Substitutions in a minibinder against a GNAT acetyltransferase

The target is an acetyltransferase (GNAT) domain-containing protein from Actinomycetes: MADALVRPAGPDDAPILARLQIGIWQQAYPDLLPAAALLADPQVQAEVWAARVSAGGAVLLAFEGTEPVGLASTDPDPDDRGQGQVELLHVLPRWSRRGHGGRLLGAAAAELRKSGATRGTWWAPETDESVQQFLLGVGWAADGGRRVLDTSERTFTEIRYSGNLDLILL

The starting binder, 69 residues long: SEAEKALEKVARKLLENLREAMKEYKESGGGEDEIGKIFSAIQSLRMVVYRNPELREELEEIIEEFKAS

Co-folded model of the target and the binder:
């Protein structure tokens, strides 16, 4: 296998980050979002990522050799220094089960610990069993947080998971 | 900082886009394409407003107004 690597993202990575994020949305919310609508604005997503990368926090890319295969984005909680949020963590399905998810989360947790956090949170779609099992596997659990977008035609629910940044399986 | 100004600029642009998408959704009678635009705008905004309490509150107010109408 080519070398597996996790590194900080730079501004030139914004298009790759945008493409990976669209894959996350398609995987997490396939019944809610038409794929064409998500793909219509890759430039907007790249502008979002360029700004996000420039702002600091931990934006990380995972590679298999030279191929980008996953991302993580985290930020310390501005209102509680003991907590940090995993904004996104995604590995493309073709590259799953090769340890990239664990390497990304481990690196993200280390960055959040540097900022003073001891606990992390992640909002997982209620319908995404794969993400939920991953979070349980590292020792995190649903903590009662819920947020709902109800558009009268569709309901989209996210469940908050939280746990210690000293991860069990890493 | 310059990075915080960049996030704020993108966030304000996305908030305008979100308001337009919500208006289109109500004018269309609830089409799936408009739902997709609203959802993607909200998810993008959550990443860029996280450090800005004023913009976080604005985003949540817009979401609540949309749900109530």
């Amino acid at each position: 296998m080519a070398d597996a690597l996790v590194r900080p993202a730079g501004p030139d990575d914004a298009p790759i980050l945008a493409r990976l994020q669209i894959g996350i949305w398609q995987q997490a919310y396939p019944d809610l979002l038409p794929a064409a609508a998500l793909l219509a604005d890759p430039q907007v997503q790249a502008e979002v990522w360029a700004a996000r990368v420039s702002a600091g926090g931990a934006v990380l890319l995972a590679f298999e050799g030279t191929e980008p295969v996953g991302l993580a984005s985290t930020d310390p909680d501005p209102d509680d220094r003991g907590q940090g949020q995993v904004e996104l963590l995604h590995v493309l399905p073709r590259w799953s089960r090769r340890g990239h998810g664990g390497r990304l989360l481990g690196a993200a947790a280390a960055e959040l610990r540097k900022s003073g956090a001891t606990r992390g949170t992640w909002w997982a779609p209620e319908t995404d069993e794969s993400v939920q099992q991953f979070l349980l596997g590292v020792g995190w659990a649903a903590d009662g947080g819920r947020r709902v977008l109800d558009t009268s035609e569709r309901t989209f629910t996210e469940i908050r998971y939280s746990g210690n940044l000293d991860l069990i399986l890493l | 900082s310059e990075a915080e100004k960049a996030l704020e600029k993108v966030a304000r642009k996305l908030l305008e886009n979100l308001r337009e998408a919500m208006k289109e959704y109500k004018e269309s009678g609830g089409g799936e394409d408009e739902i997709g635009k609203i959802f993607s705008a909200i998810q993008s905004l959550r990443m860029v407003v996280y450090r800005n309490p004023e913009l976080r509150e604005e985003l949540e107010e817009i979401i609540e107004e949309f749900k109530a109408s």

All structures and binding outcomes here are predictions from modeled complexes, not measurements.

1. Problem: Should the binder substitution Q43F go into affinity maturation? Solution: It is optional; predicted binding is about the same. Q43, on helix 2, rests against target W25. Phenylalanine keeps that contact and reaches target Y29 and F156, but the extra aromatic packing brings no evident gain. The starting design remains the parent.

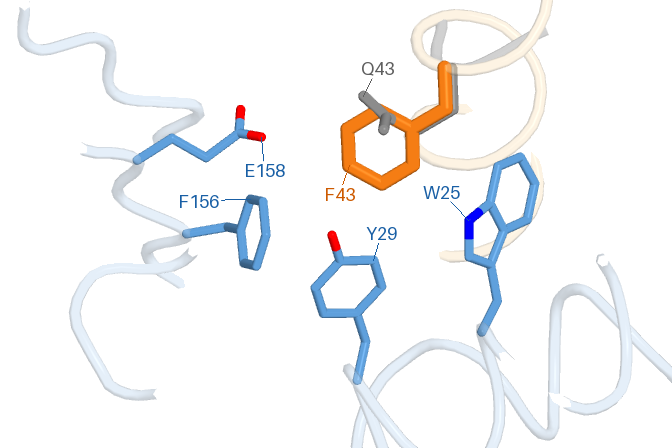
Q43F, with the old side chain gray, the new one orange, and target W25, Y29 and F156 blue. Only one of the repeated predictions is pictured each time, with dashes for its possible hydrogen bonds; a bond that most other predictions lack is treated as absent in the text.

2. Problem: Do L7F and F39Y together improve binding? Solution: No, predicted binding is far worse. In the parent, L7 on helix 1 touches target A51 and A55, while F39 on helix 2 sits among target W25, Y29, L32, L33 and F156. Added bulk or a buried hydroxyl could be responsible, but the candidate has no reliable modeled placement to tell us.

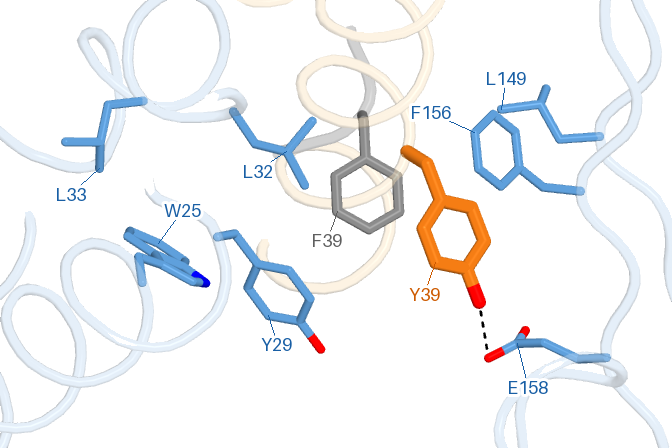
F39Y with target W25, Y29, L32, L33 and F156.

3. Problem: Tighter or looser binding after A3G? Solution: Tighter, the model predicts. A3 on helix 1 lies against target A55, whereas glycine only grazes target A51, S54 and A55. Binder L7 and M47 now reach target R52, and binder R51 settles against target A55. Removing the methyl may let the binder seat more closely. This candidate becomes the parent.

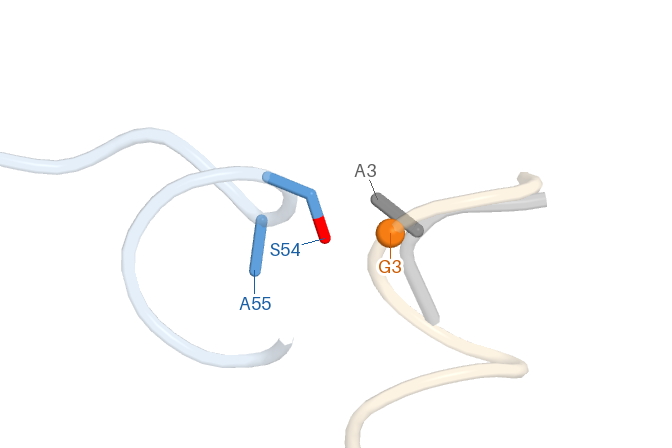
A3G with target S54 and A55.

4. Problem: Does the M47Q variant represent an improvement? Solution: No; predicted binding is neither better nor worse. M47 on helix 2 touches target W49, R52 and E87. Glutamine retains the first two, adds target L88, and makes hydrogen bonds with target Q21 and R52. Binder R51 loses several contacts, which may offset the gains.

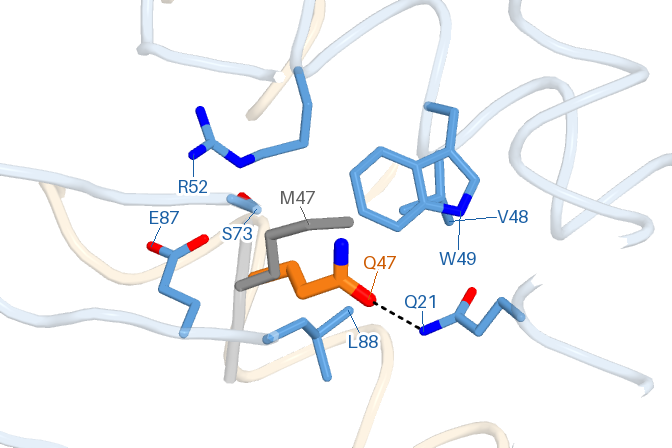
M47Q with target Q21, W49, R52, E87 and L88.

5. Problem: Would M47D tighten or loosen the grip on the target? Solution: Loosen it greatly, by prediction. Aspartate still touches target R52 and E87 but loses target W49, and it puts a negative charge beside that of E87. Since neutral glutamine is tolerated, charge repulsion and shorter reach are likelier causes than polarity alone.

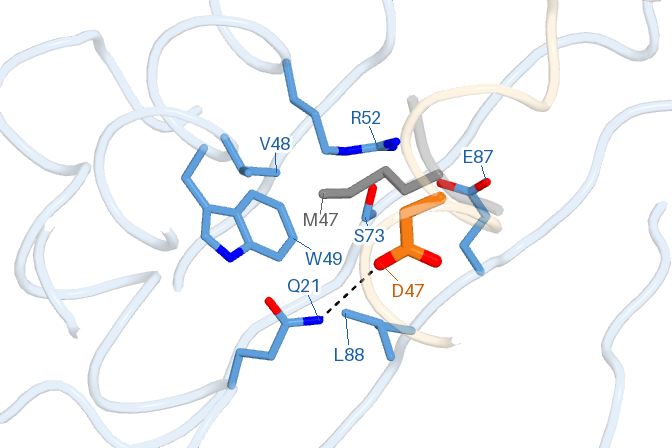
M47D with target W49, R52 and E87.

6. Problem: Should Y25F and M47E go forward together? Solution: No; they are predicted to undermine binding severely. Y25 on helix 1, which touches target T151 in the parent, loses its hydroxyl, and position 47 again turns acidic. Repulsion from target E87 would fit the aspartate result, but the complex cannot be modeled with confidence, and neither substitution can be singled out.

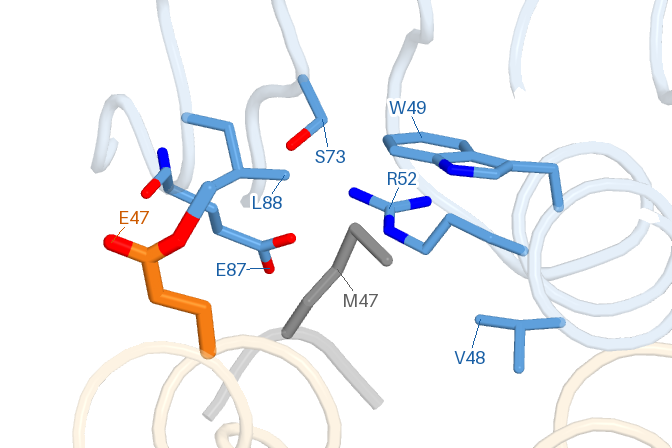
M47E with target W49, R52, E87 and L88.

7. Problem: Does F39L improve binding? Solution: No, it is roughly neutral in the prediction. The parent's F39 touches target L33 and F156; leucine keeps only F156, while binder Q43 gains a hydrogen bond to target W25. A smaller hydrophobic side chain apparently suffices here.

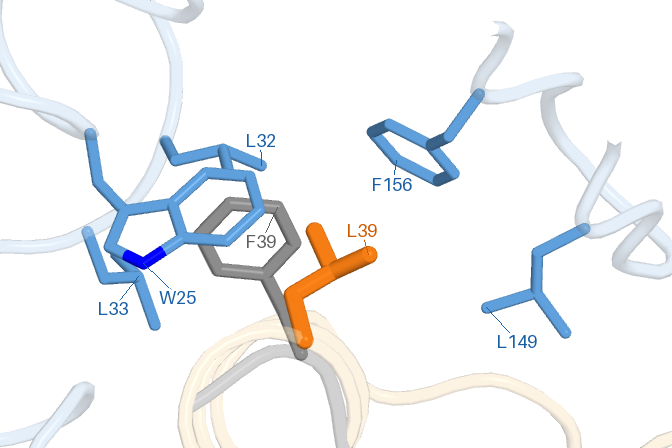
F39L with target W25, L33 and F156.

8. Problem: Tighter or looser after L7M with I35W? Solution: Much tighter, as modeled. M7 touches the same target residues as leucine: A51, R52 and A55. On helix 2, I35 rests on target T151, whereas tryptophan lies against target L149 and R154 and hydrogen-bonds to the backbone of target L32. Binder Y25 also gains a hydrogen bond to target E153. The contacts point toward tryptophan, although this candidate cannot separate the two substitutions. Both enter the new parent.

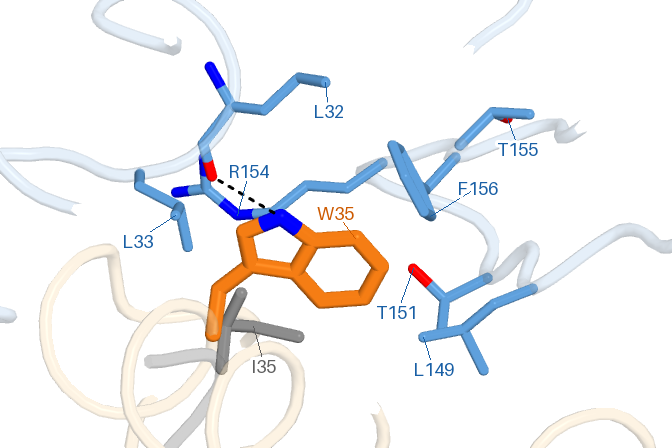
I35W with target L32, L149, T151 and R154.

9. Problem: Is the K67N variant an improvement? Solution: No; predicted affinity hardly moves. K67 on helix 3 forms a salt bridge with target D150 and a hydrogen bond to the backbone of target V148. Asparagine loses the bridge but hydrogen-bonds to both backbones and touches target L149, so the positive charge seems replaceable.

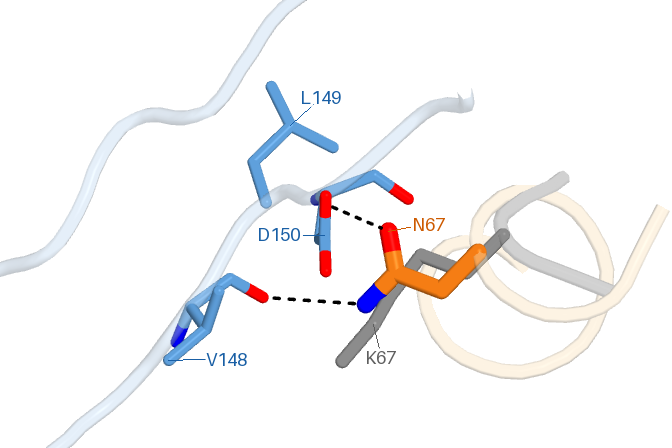
K67N with target V148, L149 and D150.

10. Problem: Would Q43E tighten or loosen the grip? Solution: Neither, the model suggests. Glutamate, nearly the same shape as glutamine, preserves the hydrogen bond to target W25 and the packing against target W25 and L88. Unlike aspartate at position 47, this acid has no close contact with a like charge.

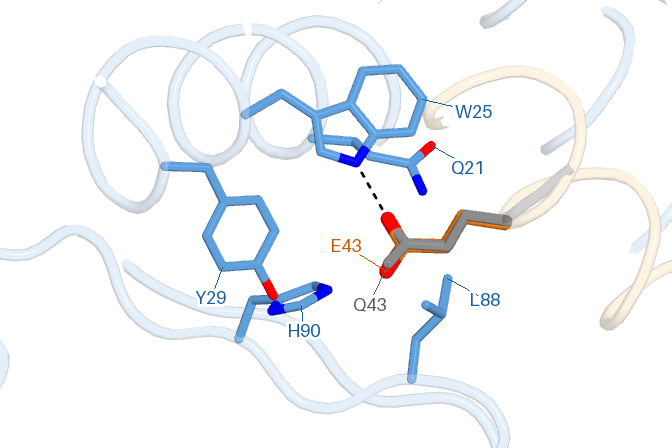
Q43E with target W25 and L88.

11. Problem: Should W35E go into affinity maturation? Solution: No; it is predicted to weaken binding sharply. Glutamate gains a salt bridge with target R154 and a hydrogen bond to target T151, but gives up target L149 and the bond to the target L32 backbone. Binder Y25 trades its hydrogen bonds to target T151 and E153 for target S152. The new polar contacts apparently cannot replace a broad ring, which supports an important role for W35.

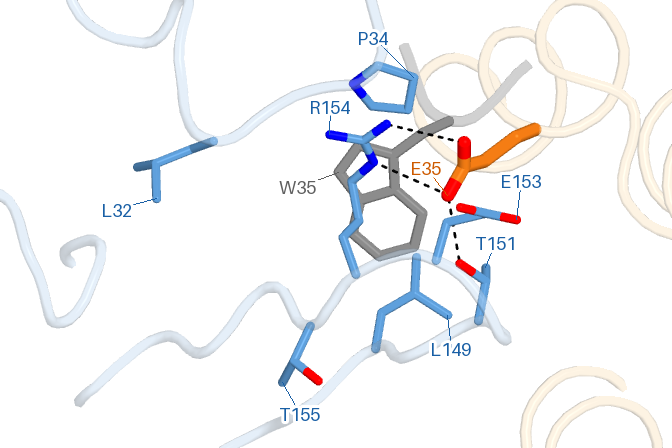
W35E with target L32, L149, T151 and R154.

12. Problem: Does S44T improve binding? Solution: No, it makes predicted binding worse. S44 on helix 2 hydrogen-bonds to target Q45; threonine loses that bond and leans on target V48 instead. Its extra methyl may keep the hydroxyl from pointing toward its partner.

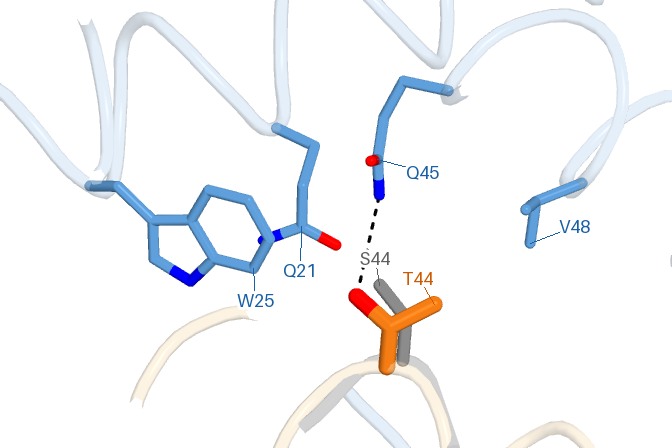
S44T with target Q45 and V48.

13. Problem: Tighter or looser after Y50F? Solution: Neither, really, in the prediction. At the end of helix 2, both rings lie against target D75, D77, P78 and Q85. The hydroxyl seems dispensable even in these polar surroundings.

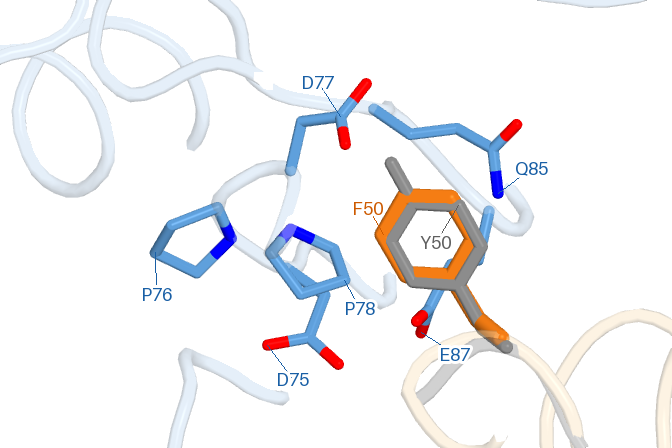
Y50F with target D75, D77, P78 and Q85.

14. Problem: Does the G31K variant represent an improvement? Solution: No; modeled binding is essentially unchanged. G31, in the loop before helix 2, only brushes target R154, and lysine finds no lasting partner. This position probably lies at the fringe of the interface.

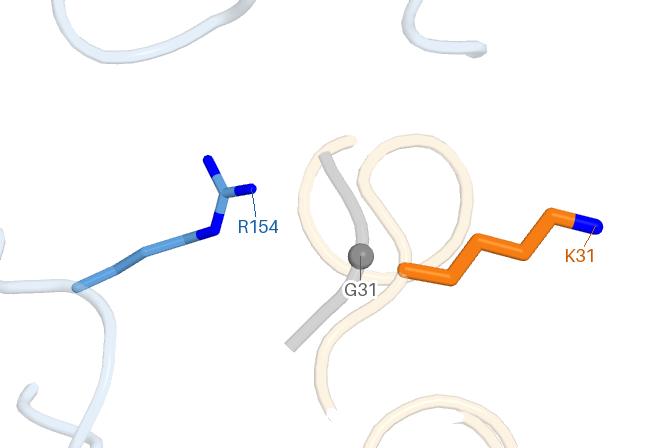
G31K with target R154.

15. Problem: Would S40L with R46W tighten or loosen the grip? Solution: Loosen it, by prediction. Both sit on helix 2. Leucine keeps serine's contact with target W25 and adds target A36 and A40. Tryptophan still touches target R147, without arginine's like charge. These look helpful, yet binder Y25 and G30 lose contacts with target R154. The added bulk may shift the binder, though we cannot tell which substitution is responsible.

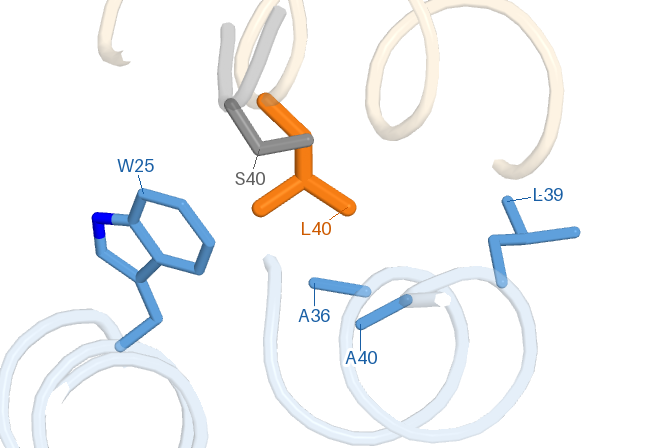
S40L with target W25, A36 and A40.

16. Problem: Should D33I and Q43E go forward together? Solution: They are optional; predicted binding seems unaffected. Early in helix 2, D33 skims target A36 and L39, and isoleucine skims only L39. E43 retains glutamine's contacts and adds a hydrogen bond to target H90, without evident benefit. The parent stays.

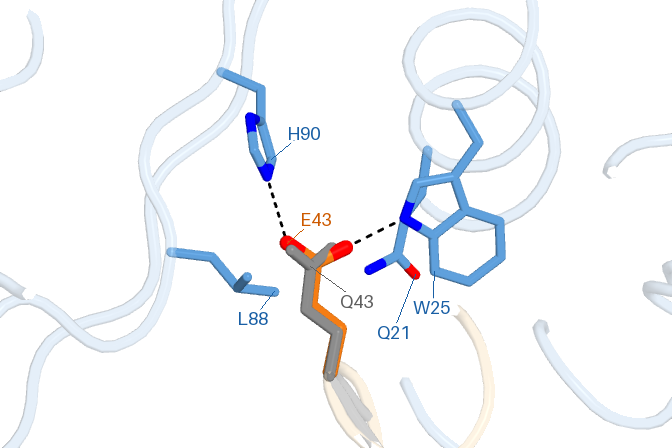
Q43E with target W25, L88 and H90.

The best design carries A3G, L7M and I35W. Its complex is modeled confidently, and it is predicted to bind far better than the start: SEGEKAMEKVARKLLENLREAMKEYKESGGGEDEWGKIFSAIQSLRMVVYRNPELREELEEIIEEFKAS

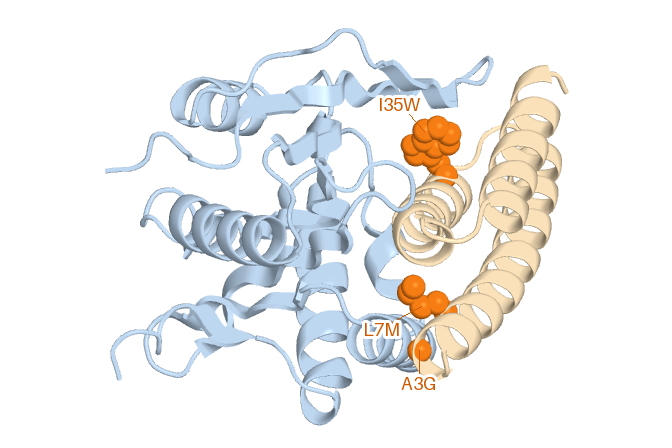
The whole final complex, with the target pale blue, the binder pale orange, and side chains that differ from the start as orange spheres.

What does this target want from a binder? On helix 1, the predictions favor glycine at position 3, with hydrophobic M7, V10 and L14 along the target helix bearing V48, A51 and A55. Binder Y25 hydrogen-bonds to target T151 and E153, while K13, R51 and R56 form salt bridges with target E47, D75 and D79, respectively; none of these four is tested alone.

On helix 2, the predictions favor tryptophan at 35, spanning target L32, L149 and R154; phenylalanine or leucine at 39, against target F156; serine at 44, for target Q45; and a long, neutral side chain at 47, against target W49. Either tyrosine or phenylalanine serves at 50, and positions 31, 33, 43 and 67 tolerate the substitutions tried.

The predictions argue against an acid at 35 or 47, threonine at 44, and the pairs L7F with F39Y and S40L with R46W. An added contact does not by itself improve predicted binding, so always ask what is lost in exchange.